# Side-chain swaps in a minibinder against a Geobacter cohesin domain

The target is a cohesin domain-containing protein from Geobacter pickeringii.

Target sequence: MLGWAALALGACGGGGGNGTPAAPAQAPPTSQAPSGPAVELAALSGSAYVLAGHALKNVGGMQVDIAYDPAKLANPRVTQGAMVTGGAFVVNTNLAGEVRIALVTSPPLAGDGTLATLSFDQAAGTTGGIMSVAVSVYDQNGAVLPISIIPPTP

Starting binder sequence: NKNIFKLIALVLEQLIEEFDLDLDELEEALETDMREVIKFLRKVIGKAPKELRESVENLIEMLEPFADDEEDFQEFKEFMEKVVERYRKR

Predicted complex (target, then binder):
Amino acid sequence: MLGWAALALGACGGGGGNGTPAAPAQAPPTSQAPSGPAVELAALSGSAYVLAGHALKNVGGMQVDIAYDPAKLANPRVTQGAMVTGGAFVVNTNLAGEVRIALVTSPPLAGDGTLATLSFDQAAGTTGGIMSVAVSVYDQNGAVLPISIIPPTP
Amino acid sequence: NKNIFKLIALVLEQLIEEFDLDLDELEEALETDMREVIKFLRKVIGKAPKELRESVENLIEMLEPFADDEEDFQEFKEFMEKVVERYRKR
Repeated sequence: MLGWAALALGACGGGGGNGTPAAPAQAPPTSQAPSGPAVELAALSGSAYVLAGHALKNVGGMQVDIAYDPAKLANPRVTQGAMVTGGAFVVNTNLAGEVRIALVTSPPLAGDGTLATLSFDQAAGTTGGIMSVAVSVYDQNGAVLPISIIPPTP
Repeated sequence: NKNIFKLIALVLEQLIEEFDLDLDELEEALETDMREVIKFLRKVIGKAPKELRESVENLIEMLEPFADDEEDFQEFKEFMEKVVERYRKR
């Protein structure tokens, strides 16, 4: 009488061995597999964007520099994302064409979430305007962590 | 040693740049001790827009464990002196 079908299947981490650390040797140092840690600037609609973290591990601090075309985008507005709860989050928009974000967190960031939201005023008759995204990521000791950067699609 | 102070200094640098903080007062605090730096940050809370107050409070909380350790203060001061030097050389 073996009538009880065990749920033993649900714990199958089996195939993956997506254990972690030893990031696959095949990837170049500056790019990571989709399952590795990443920071993405995603377009939502029009002139609104989300800065998202993906598969983050032990992130104690971050610097983000977003370059934009000031002929297309103006008046950047940045809101701290829910992922940065309990952290310090500071934005500098004093230089036209640049949004700078610095954050430090305790406890360190892990997993997936929204780091920030950004919105702009879009110049009439234009679309887009994000030119580049640079991100530096650090552990709680200030050591540099590898990270993939996913820019917005045009 | 632990470089949480590097991360805190990065955030403070952006605060200085964004909000025109009193560098003379900050520099005086850095020549004294960590408790004077924390007192300076509490003044910043009183002037800060609401959206920044929580961040400055969290910076204070991150510094409090080190407030009475002279060695920790000297490590923090080293990072902050680089921030101040960038501003003074302009």

All structures and outcomes here are computed rather than measured, and real binding may differ.

## Glu18Ile

The Glu18Ile variant has higher predicted affinity than the starting design. In the binder's first helix, Glu18 hydrogen-bonds to target Asn94, whereas Ile18 rests against target Asn92. Binder Gln14 also finds Asn92, giving up contacts with target Val90 and Arg100, and binder Lys6 settles against target Tyr138 and Gly142. Nonpolar packing may be worth more here than the hydrogen bond, although the neighboring shifts could contribute. This design becomes the running best.

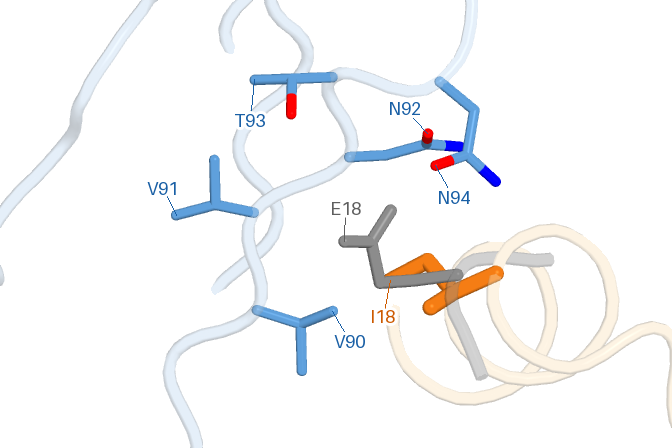
Glu18Ile near target Asn92 and Asn94, with the old side chain gray, the new one orange and target residues blue. In every panel, a dashed line is a polar contact in that particular model; the discussion ignores those that don't recur across predictions.

## Asn3Ile

With Asn3Ile, the binder is expected to bind much less readily. Asn3, in the binder's N-terminal loop, hydrogen-bonds to the backbone of target Asn141. Isoleucine lies against Asn141 and Gly142 but has no polar group to make that bond, and binder Lys6 loses its hold on Gly142. The loss of this polar attachment probably outweighs the added packing.

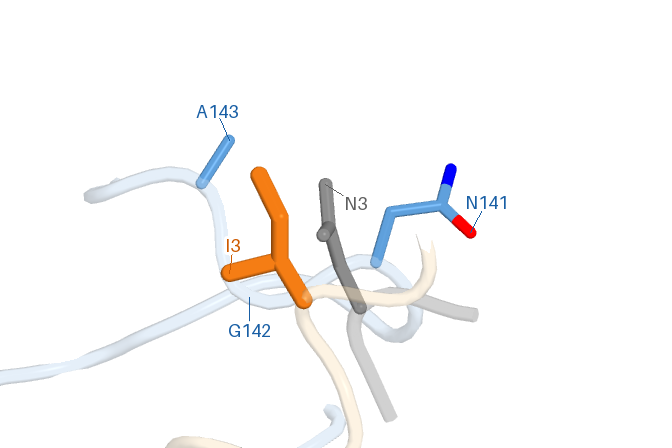
Asn3Ile beside target Asn141 and Gly142.

## Ile4Tyr

Introducing Ile4Tyr loosens predicted binding. Binder Ile4, in the same loop, only grazes target Gln140. Tyrosine reaches toward target Val104, Thr105 and Ser106 as well, without settling on any of them, while binder Lys6 leaves target Tyr138. The larger ring appears to add no useful contact.

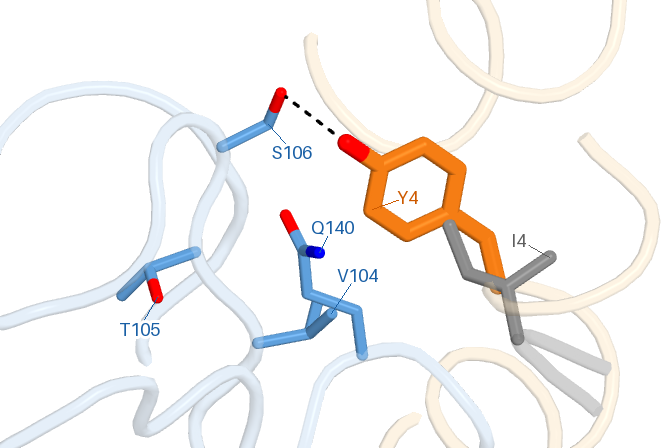
Ile4Tyr with target Val104, Thr105, Ser106 and Gln140.

## Glu17Lys

For Glu17Lys, the computed result is a loss in binding relative to the running best. From the binder's first helix, Glu17 forms a salt bridge with target Arg100 and a hydrogen bond with target Asn92. Lysine forfeits both and puts a positive charge near the arginine, which likely turns attraction into repulsion.

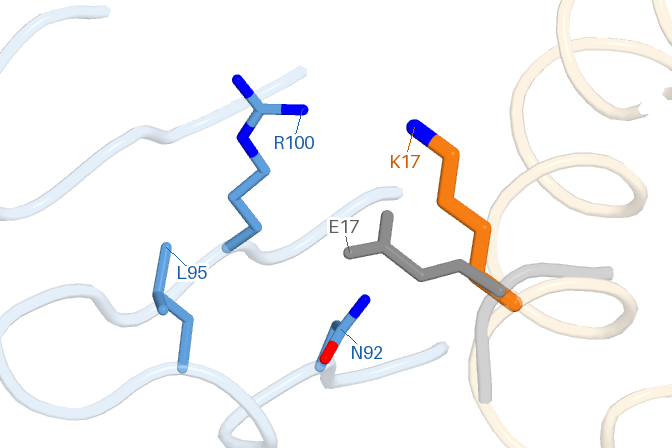
Glu17Lys near target Asn92, Leu95 and Arg100.

## Asn3Pro

The Asn3Pro variant has lower predicted affinity than the running best. Proline in the binder's loop still touches target Asn141 but loses the hydrogen bond to its backbone, and binder Lys6 no longer packs against target Gly142. As with isoleucine, nonpolar contact seems a poor substitute for the bond.

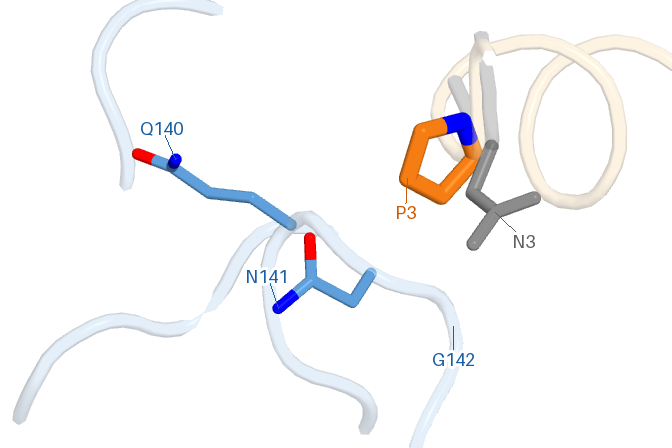
Asn3Pro with target Gln140, Asn141 and Gly142, the old binder laid onto the new pose.

## Leu7Ile

Carrying Leu7Ile, the binder is predicted to bind less readily. Leu7 extends from the binder's first helix onto target Gly60, Gly61, Val104, Tyr138, Gln140 and Gly142. Isoleucine keeps most of this patch but misses Gly60 and Gln140. Glycines leave room for a side chain to approach the backbone closely, and isoleucine, which branches nearer its own backbone, probably fills that space less well.

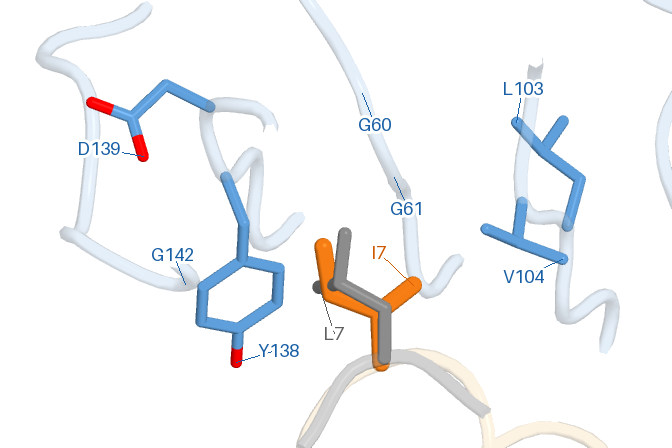
Leu7Ile against target Gly60, Gly61, Val104, Tyr138 and Gly142.

## Glu17Phe

If we introduce Glu17Phe, predicted binding becomes much looser. The model cannot place this binder reliably, so its contacts are unknown. Phenylalanine can reproduce neither the salt bridge to target Arg100 nor the hydrogen bond to target Asn92. Together with the lysine result, this suggests that the position needs its negative charge.

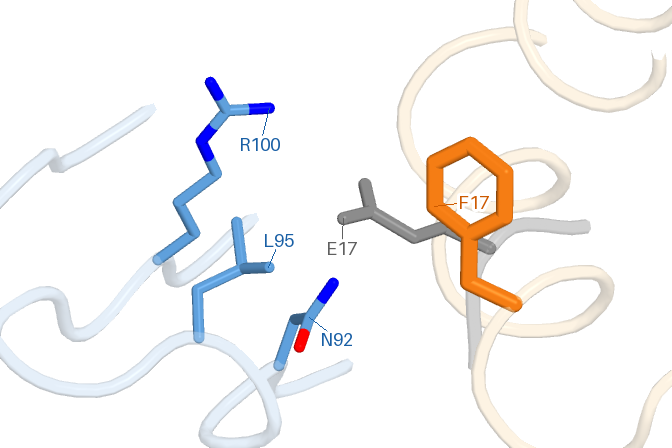
Glu17Phe with target Asn92, Leu95 and Arg100.

## Val11Asp

The modelled result for Val11Asp is a large loss in binding. Val11, in the binder's first helix, sits on a hydrophobic strand surface formed by target Val90, Ala102, Leu103 and Val104. The variant yields no trustworthy arrangement of the complex. A plausible cause is the cost of stripping water from a carboxylate that has no polar partner in this patch.

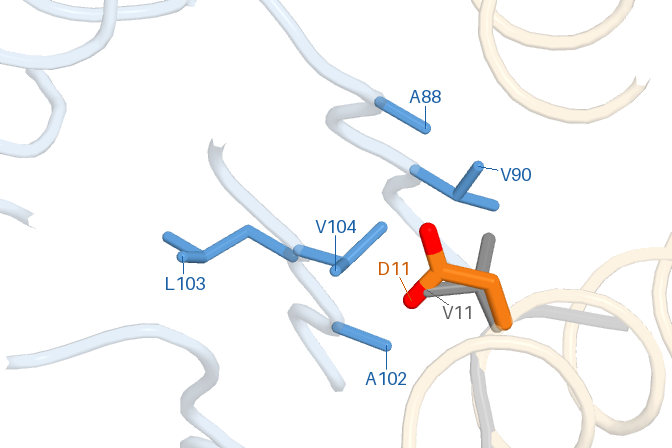
Val11Asp laid onto the earlier design's pose, near target Val90, Ala102, Leu103 and Val104.

## Gln14Phe

Predicted affinity for the Gln14Phe variant is lower than for the running best. Gln14, in the binder's first helix, hydrogen-bonds to target Asn92. Phenylalanine instead spreads over target Val90, Asn92, Arg100, Ile101 and Ala102, while binder Leu7 loses target Gln140 and binder Leu10 loses target Tyr138. The broader local contact apparently fails to repay the lost bond and the disturbance along the helix.

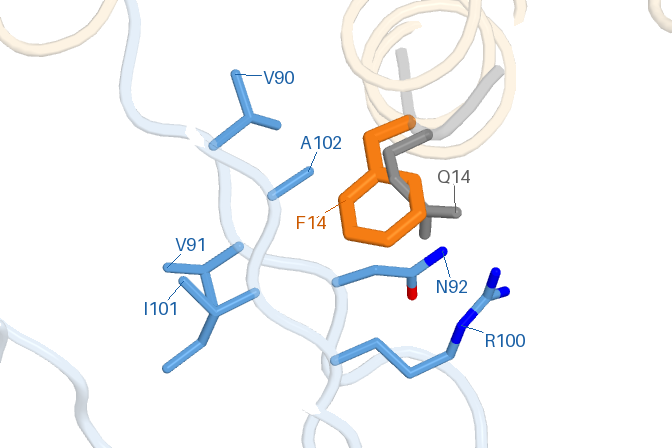
Gln14Phe over target Val90, Asn92, Arg100 and Ala102.

## Ile4Pro

With Ile4Pro, the binder is expected to bind much more readily. Proline, like isoleucine, only brushes target Gln140, so its own contacts do not explain the gain. Next to it, the backbone of binder Asn3 gains a hydrogen bond to target Asn141, although Asn3 packs less against that residue. Proline restricts the backbone and may hold the loop in a favorable shape just ahead of the first helix. This design, which retains Ile18, becomes the running best.

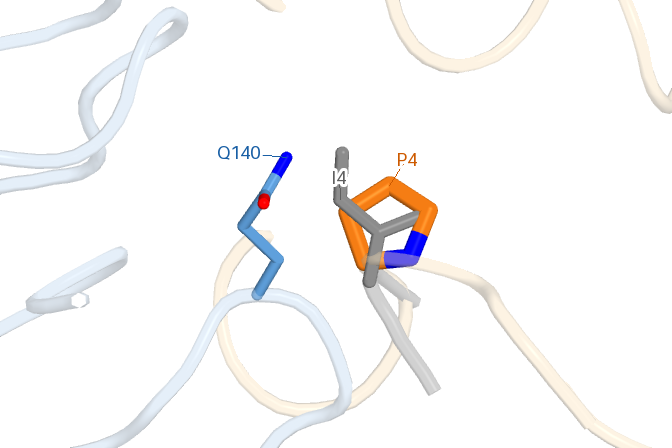
Ile4Pro beside target Gln140.

## Asn3Tyr

Introducing Asn3Tyr loosens predicted binding greatly. The hydrogen bond from the binder's backbone to target Asn141 disappears. Tyrosine lies instead on target Val104, Thr105 and Ser106, bonding to the backbones of the latter two, and binder Leu7 loses target Gln140. These new bonds do not seem to replace the attachment at Asn141.

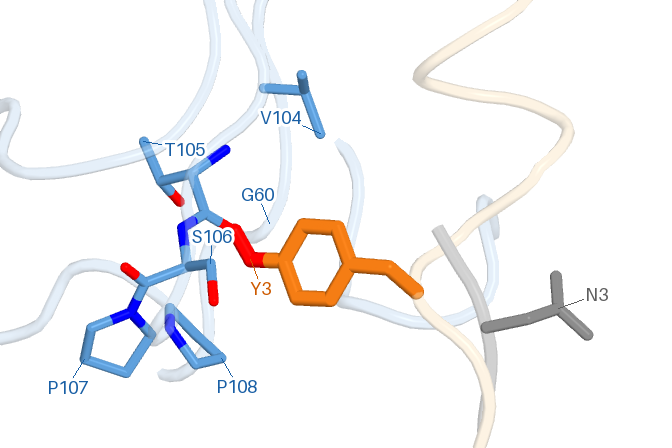
Asn3Tyr near target Val104, Thr105 and Ser106, the old binder laid onto the new pose.

## Met62Ile

For Met62Ile, the computed result is a large loss in binding relative to the running best. Met62 reaches from the binder's fourth helix to pack against target Val104, which isoleucine hardly meets. Both side chains are hydrophobic, so methionine's length and flexibility are the likely advantage.

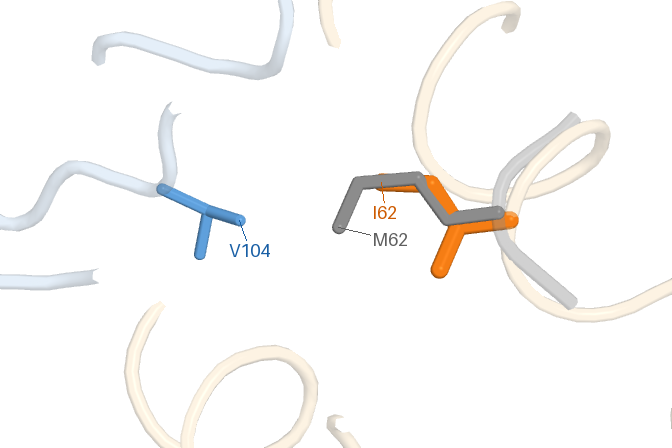
Met62Ile facing target Val104.

## Asn1Arg

The Asn1Arg variant has predicted affinity similar to that of the running best. At the binder's N-terminus, Asn1 makes only glancing contact with target Asn141, and arginine finds no stable partner. The position appears to contribute little, and the swap is not carried forward.

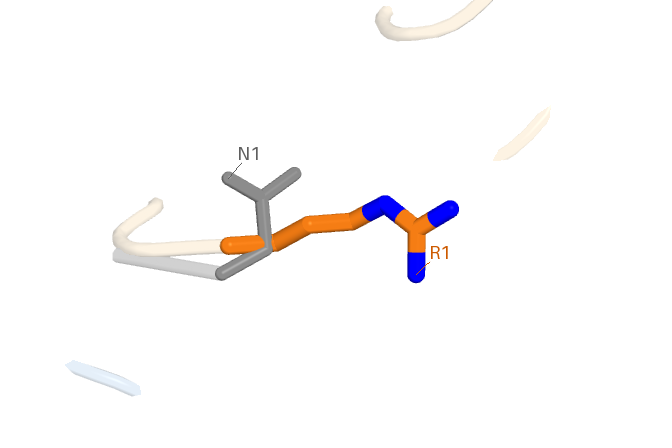
Asn1Arg, with no target residue close enough to be drawn.

## Leu7Tyr

Carrying Leu7Tyr, the binder is predicted to bind far less readily. Tyrosine keeps the contacts with target Gly60, Gly61, Val104 and Gln140 and adds a hydrogen bond to the Gln140 backbone. However, it loses target Tyr138 and Gly142, and binder Asn3 loses its bond to target Asn141. Taken with the isoleucine result, this points to a site that fits leucine's shape closely.

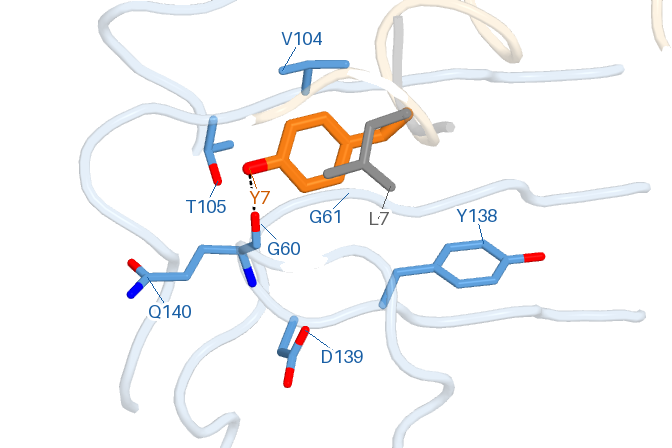
Leu7Tyr among target Gly60, Gly61, Val104, Tyr138 and Gln140.

## Pro4Glu

If we introduce Pro4Glu, predicted binding becomes much looser. Glutamate, like proline, scarcely contacts target Gln140. Binder Asn3 trades its backbone hydrogen bond to target Asn141 for packing, and binder Leu7 leaves target Gly142. This reverses the change at Asn3 that came with proline, supporting the inference that position 4 acts through loop shape.

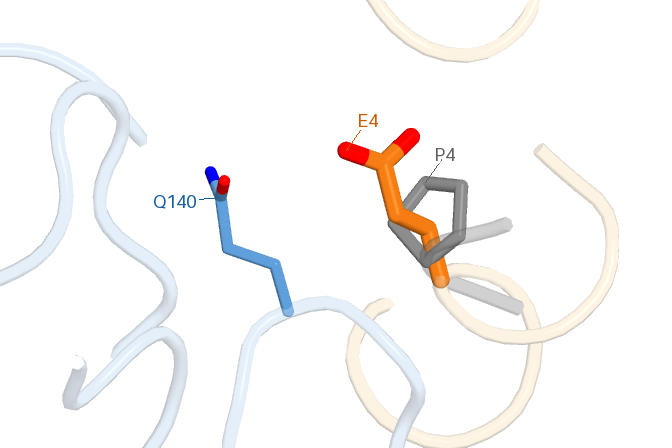
Pro4Glu beside target Gln140.

## Val11Ala

The modelled result for Val11Ala is a loss in binding relative to the running best. Binder Ala11 only skims target Val90, Ala102 and Val104 and no longer reaches Leu103. It probably underfills the hydrophobic patch that valine covers, a milder defect than the charge introduced by aspartate.

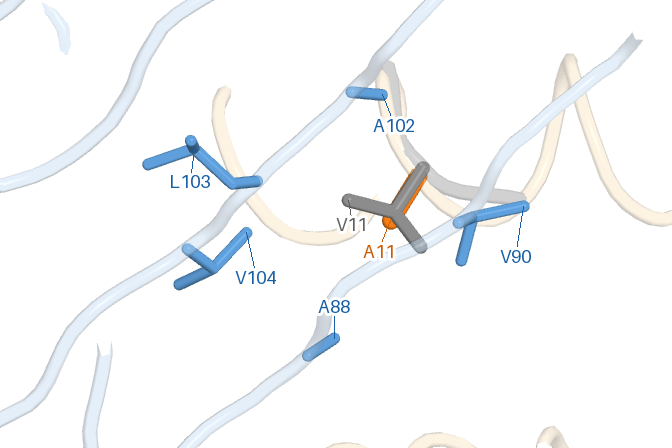
Val11Ala over target Val90, Ala102, Leu103 and Val104.

## Asn3His

The Asn3His variant has lower predicted affinity than the running best. Histidine in the binder's loop makes only light contact with target Gln140 and Asn141, and the backbone hydrogen bond to Asn141 is lost. Polarity alone thus seems insufficient, since every replacement tried for Asn3 gives up a hydrogen bond to that target residue.

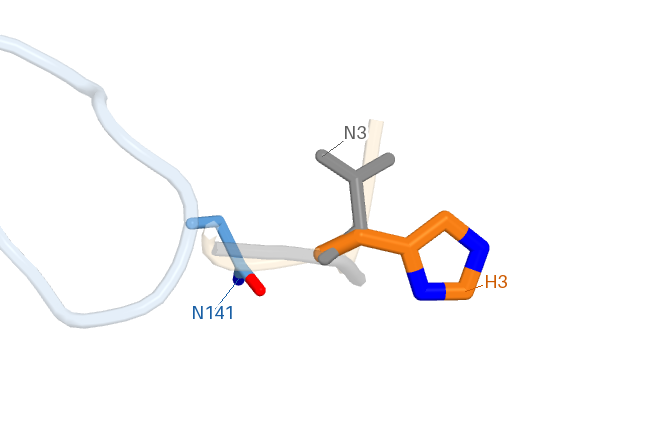
Asn3His beside target Asn141.

## What the target favors

The best design overall is Ile4Pro/Glu18Ile. It has a confidently modelled interface and is predicted to bind much better than the starting design.

Final binder sequence: NKNPFKLIALVLEQLIEIFDLDLDELEEALETDMREVIKFLRKVIGKAPKELRESVENLIEMLEPFADDEEDFQEFKEFMEKVVERYRKR

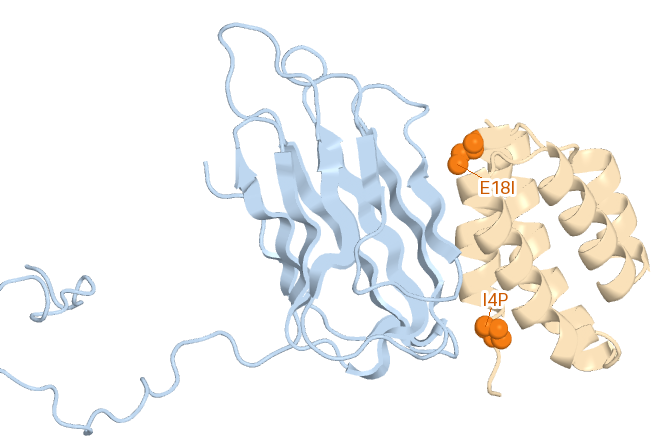
The final complex, with the target pale blue, the binder pale orange and the side chains that differ from the start as orange spheres.

The predictions favor a closely fitted hydrophobic center. Binder Leu7 covers the patch around target Gly60, Gly61 and Tyr138, Val11 fills the strand surface from Val90 to Val104, and Met62 reaches Val104 from the fourth helix. Binder Ser55, Asn58 and Leu59 also contact the target stretch from Gly87 to Phe89, but no swap tests them.

On one side of this center, the predictions favor hydrogen bonds to target Asn92 from binder Gln14 and Glu17, the negative charge of Glu17 against target Arg100, and nonpolar packing from Ile18. On the other side, they favor binder Asn3 bonded to target Asn141, followed by a proline that probably steadies the loop. Position 1 appears tolerant, on the evidence of one swap.

They disfavor charge or a smaller side chain at position 11, early branching at positions 7 and 62, and a positive charge at position 17. Aromatic rings lower predicted binding at positions 3, 4, 7, 14 and 17, even where they add contacts, so new contacts should be weighed against the fit and hydrogen bonds they displace.